# Design review: a minibinder against a Chloroflexota response regulator

The binder covered a surface made mostly of loops, bordered by helix ends and the chain termini, on a response regulator transcription factor from Chloroflexota.

Target sequence: MTRVLIVDDDKGATALIETVIVSAGYEPVVVNESAKAMDVAKRINPDLILLDLMMPQPTGFQLCRMFRATPGFKFVPIIIITALDDTDSKLVAFGAGANDYLTKPFHVSDLMEKMKEFLD

Starting binder, 88 residues: SLSPEGREGLRELKRLLPYLRTGRDLRFAMKSIFERKVSPRIARKLTPRAFFRINRKVYRRFAREGRQGDSDEVFVEELMKEVIRELG

Here is the predicted structure of the unmutated complex.
């Protein structure tokens, strides 16, 4: 079963994203506390990580870098899904090792298409 | 096991590895190495879709075998072998 890890402290956002993941035929795993994300990821071995940037420490920027510095996670796809839409935030996220960036609010079809690029 | 050309390609890939940030970077590096040193035919087949599919296959194999802690060098060696197996 294809697993997608969602890391976002906004429970409304994770509920919506979870619905999109299920409708795509994938298994969601939701983490609302960024501090737990690495341990959960190591347990479930996700095929894709959906990551918000604006969370209490570790921030999504820090988590992205942490994943890329961790053996086994260097090449796991990471899509950023966040309300931050400025050019600098996007540059920092890509520099931290993100594969793609989706600004909230987003269309369900856009998230679906981005996930399929890495999972299909 | 890898051919002499495959081993030379792997050595170059390992030298590049500290500079590769994502799977996209890895795919570009591998495609270039295959084109120049291993197999232009395989390089042409190494599309983004094929790459992410094979990368996920090797990643899942490592998870099943308890090898998630192995170095990135061990991972990319297995990835190169799988690319040759699948697309060769």
């Amino acid at each position: 079963m294809t697993r997608v890890l969602i890391v976002d402290d906004d429970k409304g956002a994770t509920a919506l994203i979870e619905t999109v993941i299920v409708s795509a035929g994938y298994e969601p795993v939701v983490v609302n506390e960024s501090a737990k994300a690495m341990d959960v990821a190591k347990r479930i071995n996700p095929d894709l990580i959906l990551l918000d940037l604006m969370m209490p420490q570790p921030t999504g920027f820090q988590l992205c870098r942490m994943f890329r510095a961790t053996p086994g996670f260097k090449f796991v796809p990471i899509i950023i899904i966040t309300a931050l839409d400025d050019t600098d935030s996007k540059l920092v996220a890509f520099g931290a090792g993100a594969n793609d960036y989706l600004t909230k609010p987003f269309h369900v079809s856009d998230l679906m298409e981005k996930m399929k690029e890495f999972l299909d | 096991s890898l051919s002499p050309e495959g081993r030379e390609g792997l050595r170059e890939l390992k030298r590049l590895l500290p500079y590769l940030r994502t799977g996209r970077d890895l795919r570009f590096a591998m495609k270039s190495i295959f084109e120049r040193k291993v197999s232009p035919r395989i390089a042409r087949k190494l599309t983004p879709r094929a790459f992410f599919r094979i990368n996920r296959k090797v990643y899942r194999r490592f998870a099943r075998e308890g090898r998630q802690g192995d170095s990135d060098e061990v991972f990319v060696e297995e990835l190169m072998k799988e690319v040759i197996r699948e697309l060769g």

All structures and binding effects here were computed, and experiments might show otherwise. Each candidate made one substitution in the template, meaning the best design so far, and only improvements were carried forward.

## Binder helix 4 and the loop after helix 1

Y59H replaced a helix 4 tyrosine that lay against target Asn45, Pro46 and Val76 and hydrogen-bonded to the Pro46 backbone. It was predicted to be harmless but no improvement, so tyrosine stayed. Histidine still touched target Val76 and bonded to the backbone of target Gly72 instead, apparently an even trade.

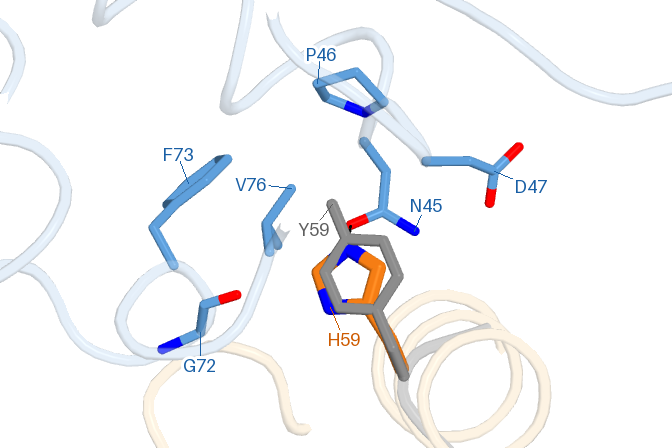
Y59H, with the old side chain gray, the new one orange and target residues including Pro46, Gly72 and Val76 blue. Here and below, any dashes link polar atoms that lie close in one sampled model; some don't hold up in repeat predictions, and the text doesn't count them.

In the binder loop after helix 1, T22I changed a threonine resting on target Gly97. This was expected to reduce affinity sharply. No reliable bound arrangement emerged, though the loss of the hydroxyl suggested that polarity mattered here.

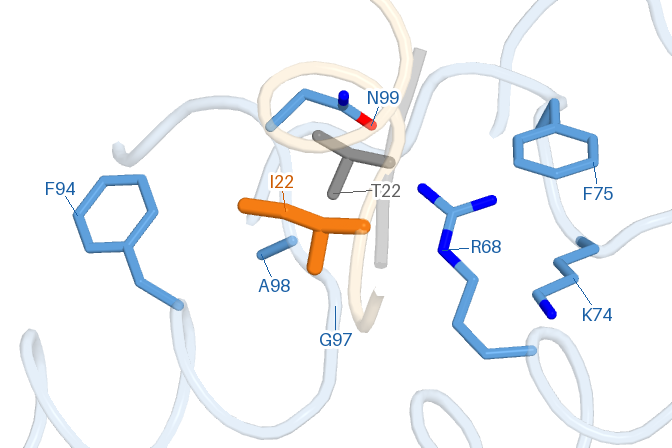
T22I near target Gly97, Ala98 and Asn99.

T22Y exchanged the same threonine, beside target Gly97, for an aromatic residue. The substitution was predicted to be harmful. Tyrosine also reached target Arg68 and Lys74, but binder Leu20 lost its backbone bond to Lys74 and binder Leu17 left target Phe75. The ring probably displaced the loop.

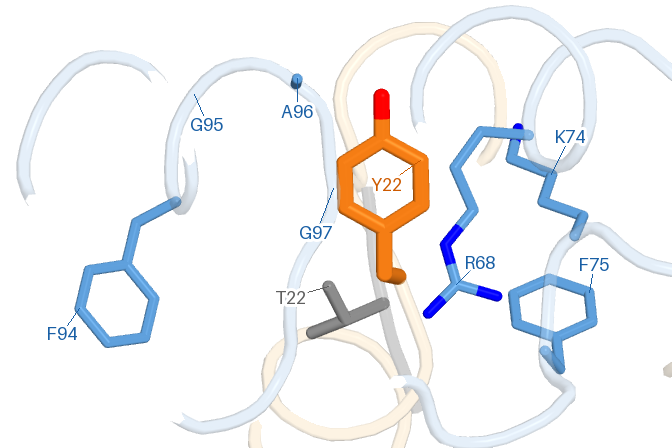
T22Y with target Arg68, Lys74 and Gly97.

## The target's C-terminus

Binder Arg56, on helix 4, touched target Asp47 and Leu119 and bonded to the Leu119 backbone. R56M was predicted to destabilize the complex severely. The binder could not be placed with confidence, perhaps because methionine offered length without charge or a hydrogen-bond donor.

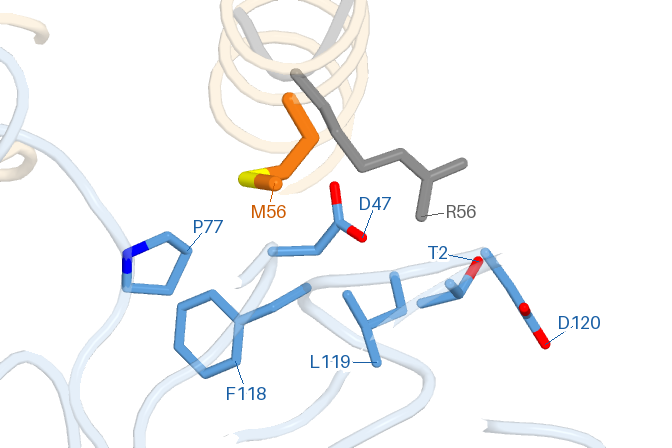
R56M beside target Asp47, Phe118 and Leu119.

R49M altered another helix 4 arginine, which leaned on the target's last residue, Asp120. A large drop in affinity was expected. The new contacts were uncertain, but a positive charge plausibly suited this acidic end of the target.

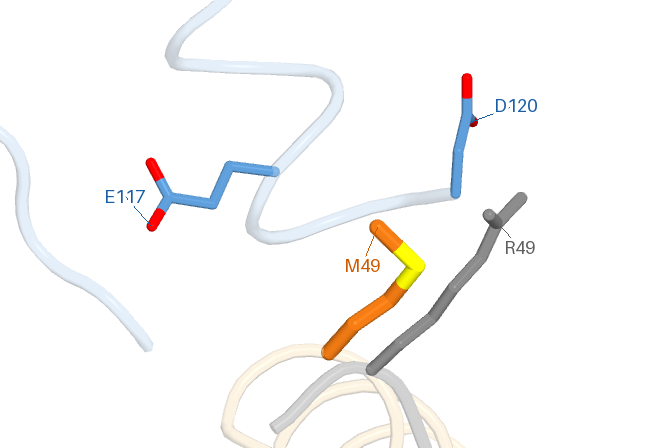
R49M with target Glu117 and Asp120.

R56H put histidine in place of the arginine spanning target Asp47 and Leu119. It was predicted to be very harmful and yielded no dependable structure of the complex. Short and mostly neutral, histidine probably shared methionine's inability to supply both reach and charge.

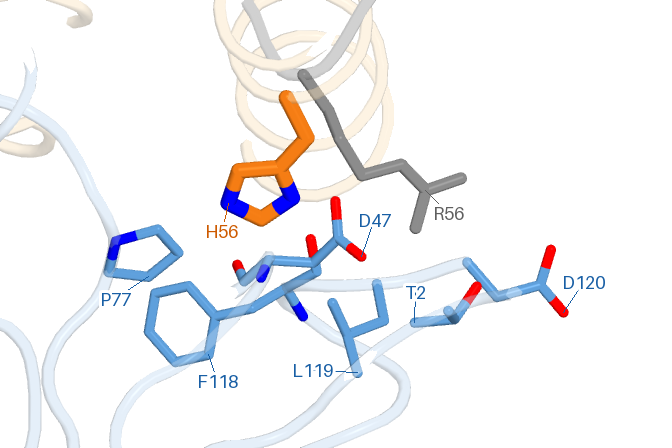
R56H near target Asp47 and Leu119.

## Around target Lys74 and Phe75

L20N changed a binder loop leucine whose backbone bonded to target Lys74. The candidate was expected to have reduced affinity. Asparagine only grazed target Lys74 and Phe75, and binder Leu17 slipped off that phenylalanine. The leucine side chain may have held the loop in its bonding shape.

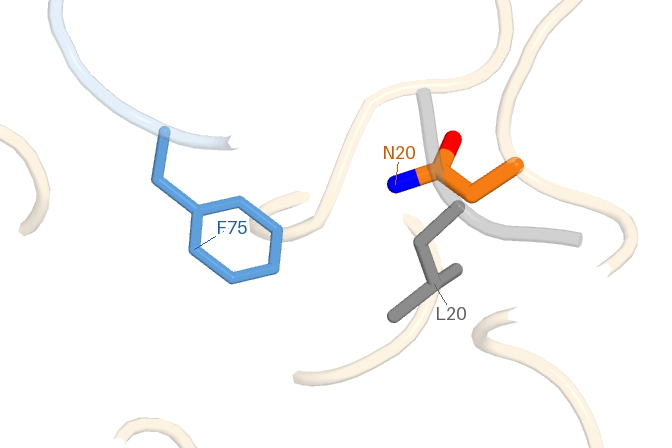
L20N beside target Phe75.

On binder helix 2, L26M replaced a leucine nestled against target Phe75. This was predicted to destabilize the complex. Methionine still met the ring, but binder Leu17 no longer did, suggesting that branched leucine organized this hydrophobic cluster better than a flexible chain.

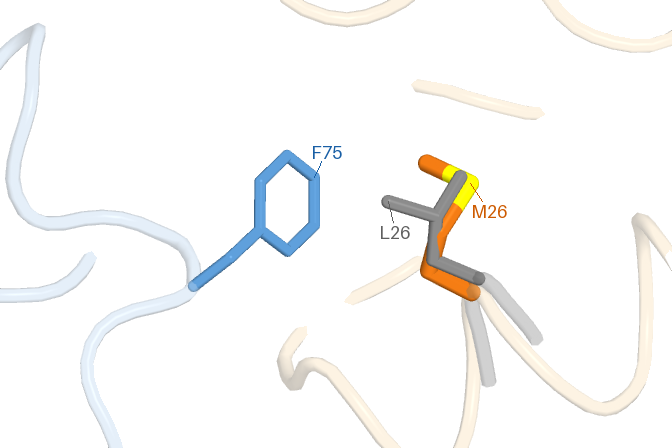
L26M next to target Phe75.

## The target's Asn45 and Asn99 loops

Y59R substituted arginine for the tyrosine lying on target Asn45, Pro46 and Val76. It was expected to enhance affinity greatly and entered the template. Arginine kept the Val76 contact and hydrogen-bonded to target Asn45 and the backbones of Pro46 and Gly72, while binder Arg56 gained a bond to the target Phe118 backbone. With several donors, the guanidinium group probably tied two target loops together.

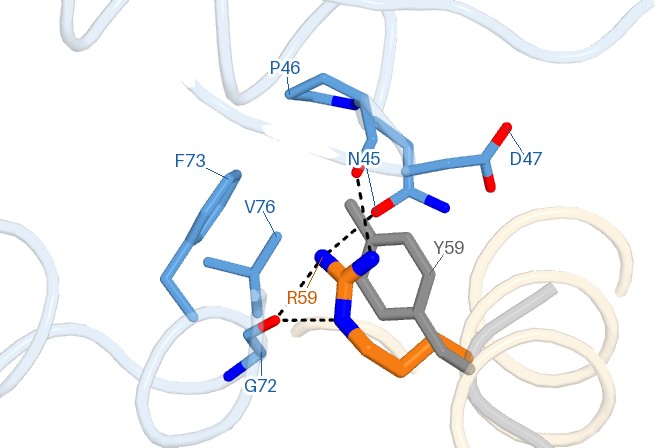
Y59R among target Asn45, Pro46, Gly72 and Val76.

R59A shortened that arginine, the link to target Asn45, Pro46 and Gly72, to a methyl group. The predicted harm was large. Alanine made no lasting target contact, and binder Gln68 lost its backbone bond to target Gly72, so the arginine seemed to brace its neighbor too.

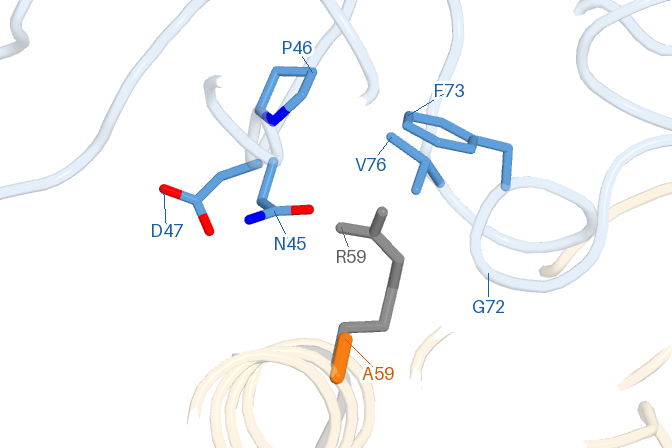
R59A with target Asn45, Pro46 and Gly72.

Early in binder helix 2, R24T replaced an arginine bonded to the backbone of target Asn99. The substitution was predicted to be helpful and joined Arg59 in the template. Threonine bonded to the Asn99 side chain instead, possibly at a smaller cost in lost flexibility.

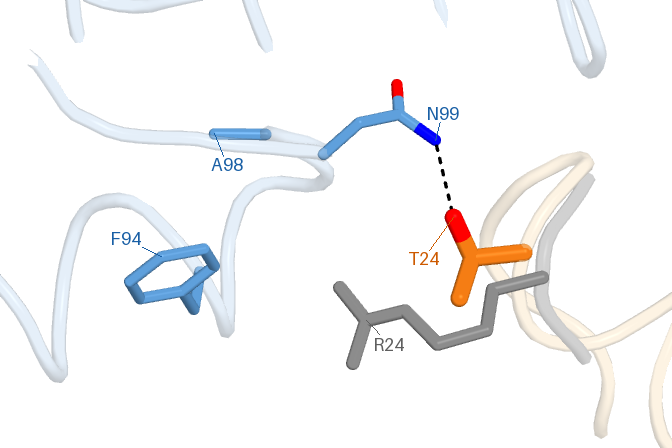
R24T near target Phe94, Ala98 and Asn99.

R59K swapped one basic residue for another where binder Arg59 met target Asn45, Pro46, Gly72 and Val76. It was predicted to destabilize the complex strongly. Lysine kept the Asn45 and Gly72 bonds but lost Pro46 and Val76, and binder Ala63, Gln68 and Asp72 also shed contacts. Charge alone apparently could not replace arginine's flat, forked tip.

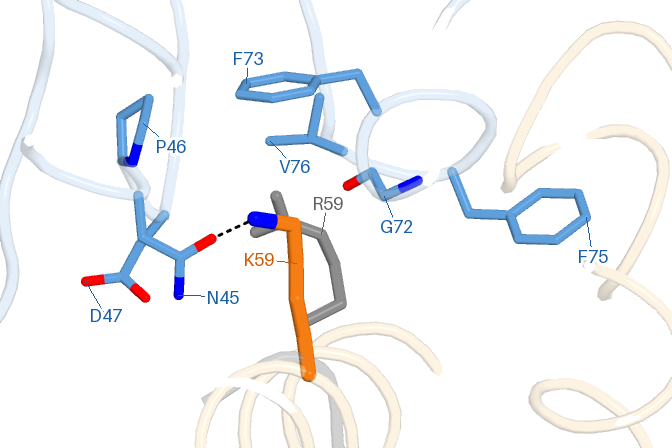
R59K beside target Asn45, Pro46, Gly72 and Val76.

G23S added a side chain at the start of binder helix 2, where glycine had only brushed target Lys74, Phe75 and Asn99. Affinity was expected to stay about level, and the template kept glycine. Serine touched target Phe75 and bonded to its backbone and to Asn99, gains that may have just offset crowding or backbone strain.

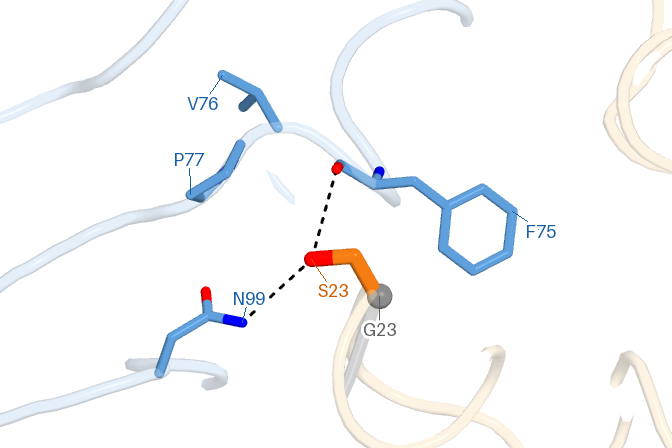
G23S with target Phe75 and Asn99.

## Charged residues facing target Phe94 and Asp47

R21D reversed the charge of a binder loop arginine in light contact with target Arg68, Lys74, Phe94 and Gly95. This was predicted to be harmful. Aspartate skimmed only the two basic residues and formed no salt bridge. Lost reach may have mattered, but such faint contacts did not explain the result.

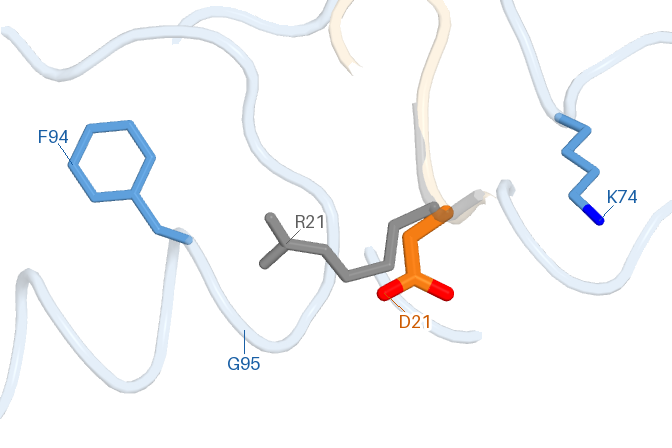
R21D near target Lys74, Phe94 and Gly95.

On helix 4, binder Arg60 formed a salt bridge with target Asp47 and a hydrogen bond with target Thr2. R60L was expected to reduce affinity steeply. Leucine scarcely reached Asp47. Binder Arg56 and Arg59 paired with the aspartate instead, and Arg56 gave up its bonds to target Phe118 and Leu119, so covering the charge seemingly cost the hold on the C-terminus.

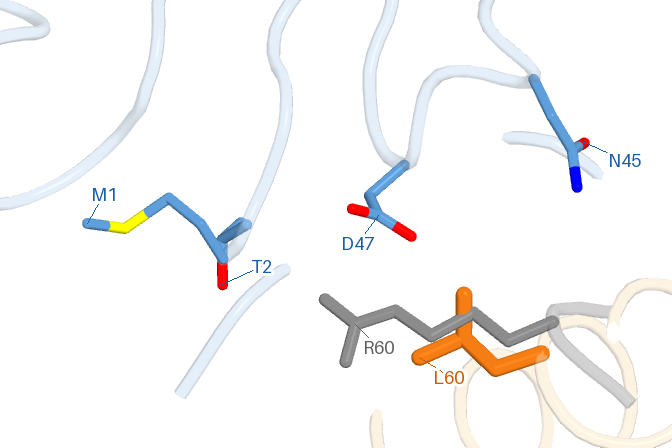
R60L beside target Thr2 and Asp47.

## Binder helix 2 and the loop before it

L26S placed a small polar residue where binder Leu26 pressed on target Phe75. The complex was predicted to be much less stable. Serine still touched the ring but presumably buried less of it, and elsewhere binder Gln68 lost its bonds to target Asn45 and Gly72.

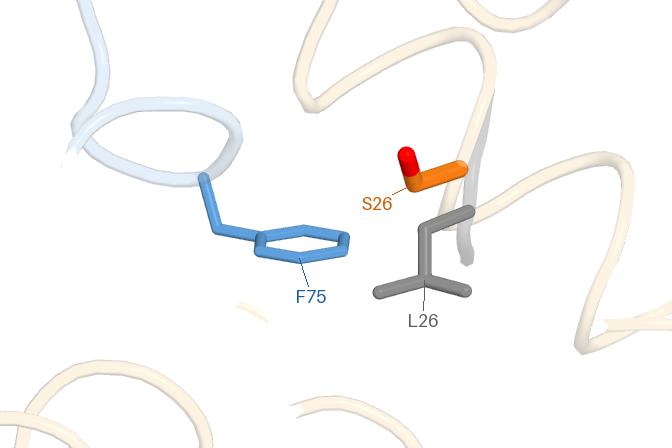
L26S with target Phe75.

G23A added a methyl group to the binder glycine lying near target Lys74, Phe75 and Asn99. It was predicted to do substantial harm. Alanine settled against target Phe75, and no lost contact accounted for the size of the effect. It may have brought serine's crowding without the compensating hydrogen bonds.

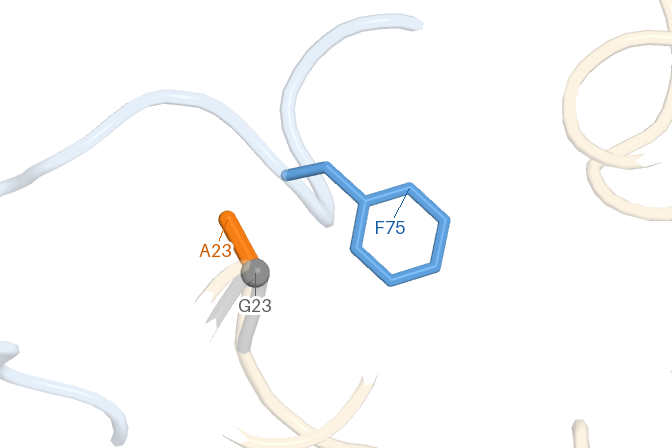
G23A next to target Phe75.

T22M replaced the loop threonine, which in this template touched target Arg68 and Gly97. Expected affinity fell a long way. Methionine left Gly97 and lay across target Arg68, Lys74 and Phe75, while binder Leu17 and Leu20 lost their backbone bonds to Lys74. As with tyrosine, the larger side chain probably pushed the loop out of position.

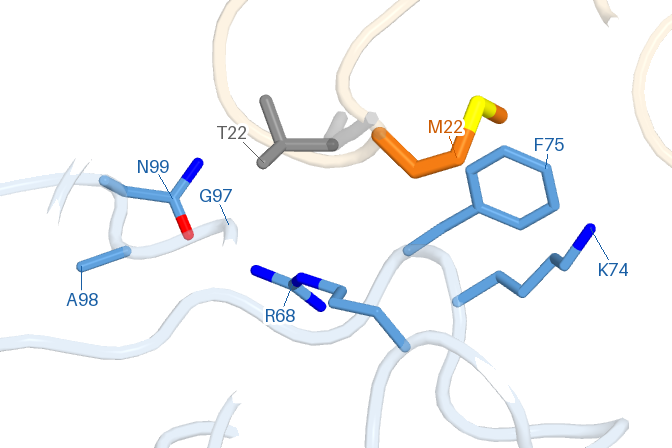
T22M among target Arg68, Lys74, Phe75 and Gly97.

T22N gave an amide to the same position, where threonine met target Arg68 and Gly97. It was predicted to stabilize the complex and was kept. Asparagine bonded to the backbones of target Gly97 and Ala98 and rested on Asn99, although binder Asp72 lost a salt bridge to target Lys74. A short polar side chain appeared to match this exposed backbone.

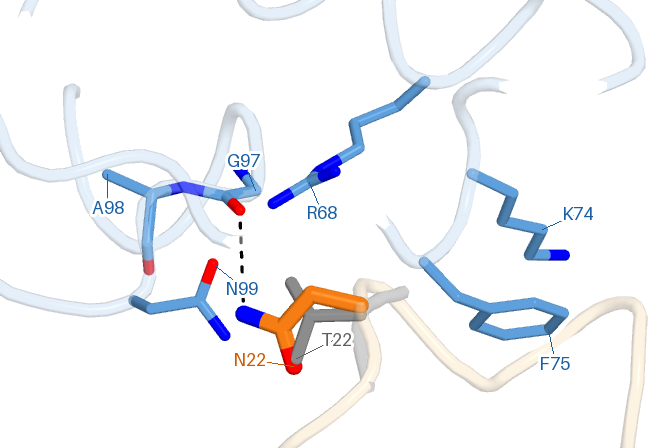
T22N with target Gly97, Ala98 and Asn99.

## The whole interface

The best design in the series carried T22N, R24T and Y59R. It was predicted to bind far better than the starting binder, with a confidently modelled interface.

Final binder: SLSPEGREGLRELKRLLPYLRNGTDLRFAMKSIFERKVSPRIARKLTPRAFFRINRKVRRRFAREGRQGDSDEVFVEELMKEVIRELG

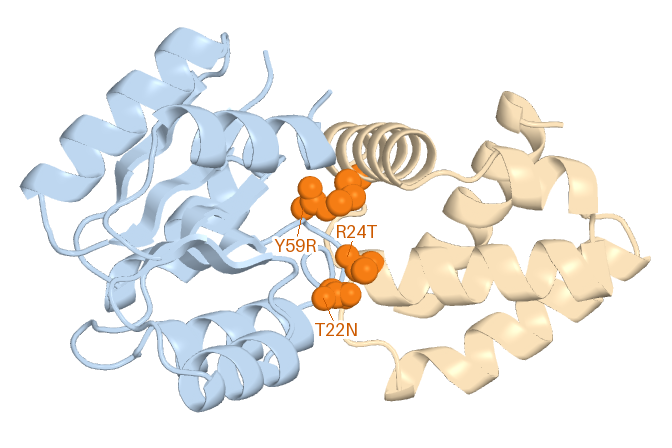
The final complex, with the target pale blue, the binder pale orange and side chains that differ from the start as orange spheres.

The predictions favored a binder that supplied hydrogen bonds to the target's exposed backbone while enclosing target Phe75. On binder helix 4 this meant arginines: at 59 to link the target's Asn45 and Gly72 loops, at 60 to pair with target Asp47, and at 56 and 49 to face the C-terminus, although Arg49 had no clear contact in the final model. Against target Phe75, leucine was preferred at binder position 26, alongside the binder's own Phe75 and Val76, which were not varied.

Toward target Gly97 to Asn99, the predictions favored short polar residues, asparagine at binder position 22 and threonine at 24, with Leu20 and Arg21 retained and glycine or serine at 23. They argued against hydrophobic or bulky residues at 22, alanine at 23, and giving up any of those helix 4 arginines, even for lysine at 59.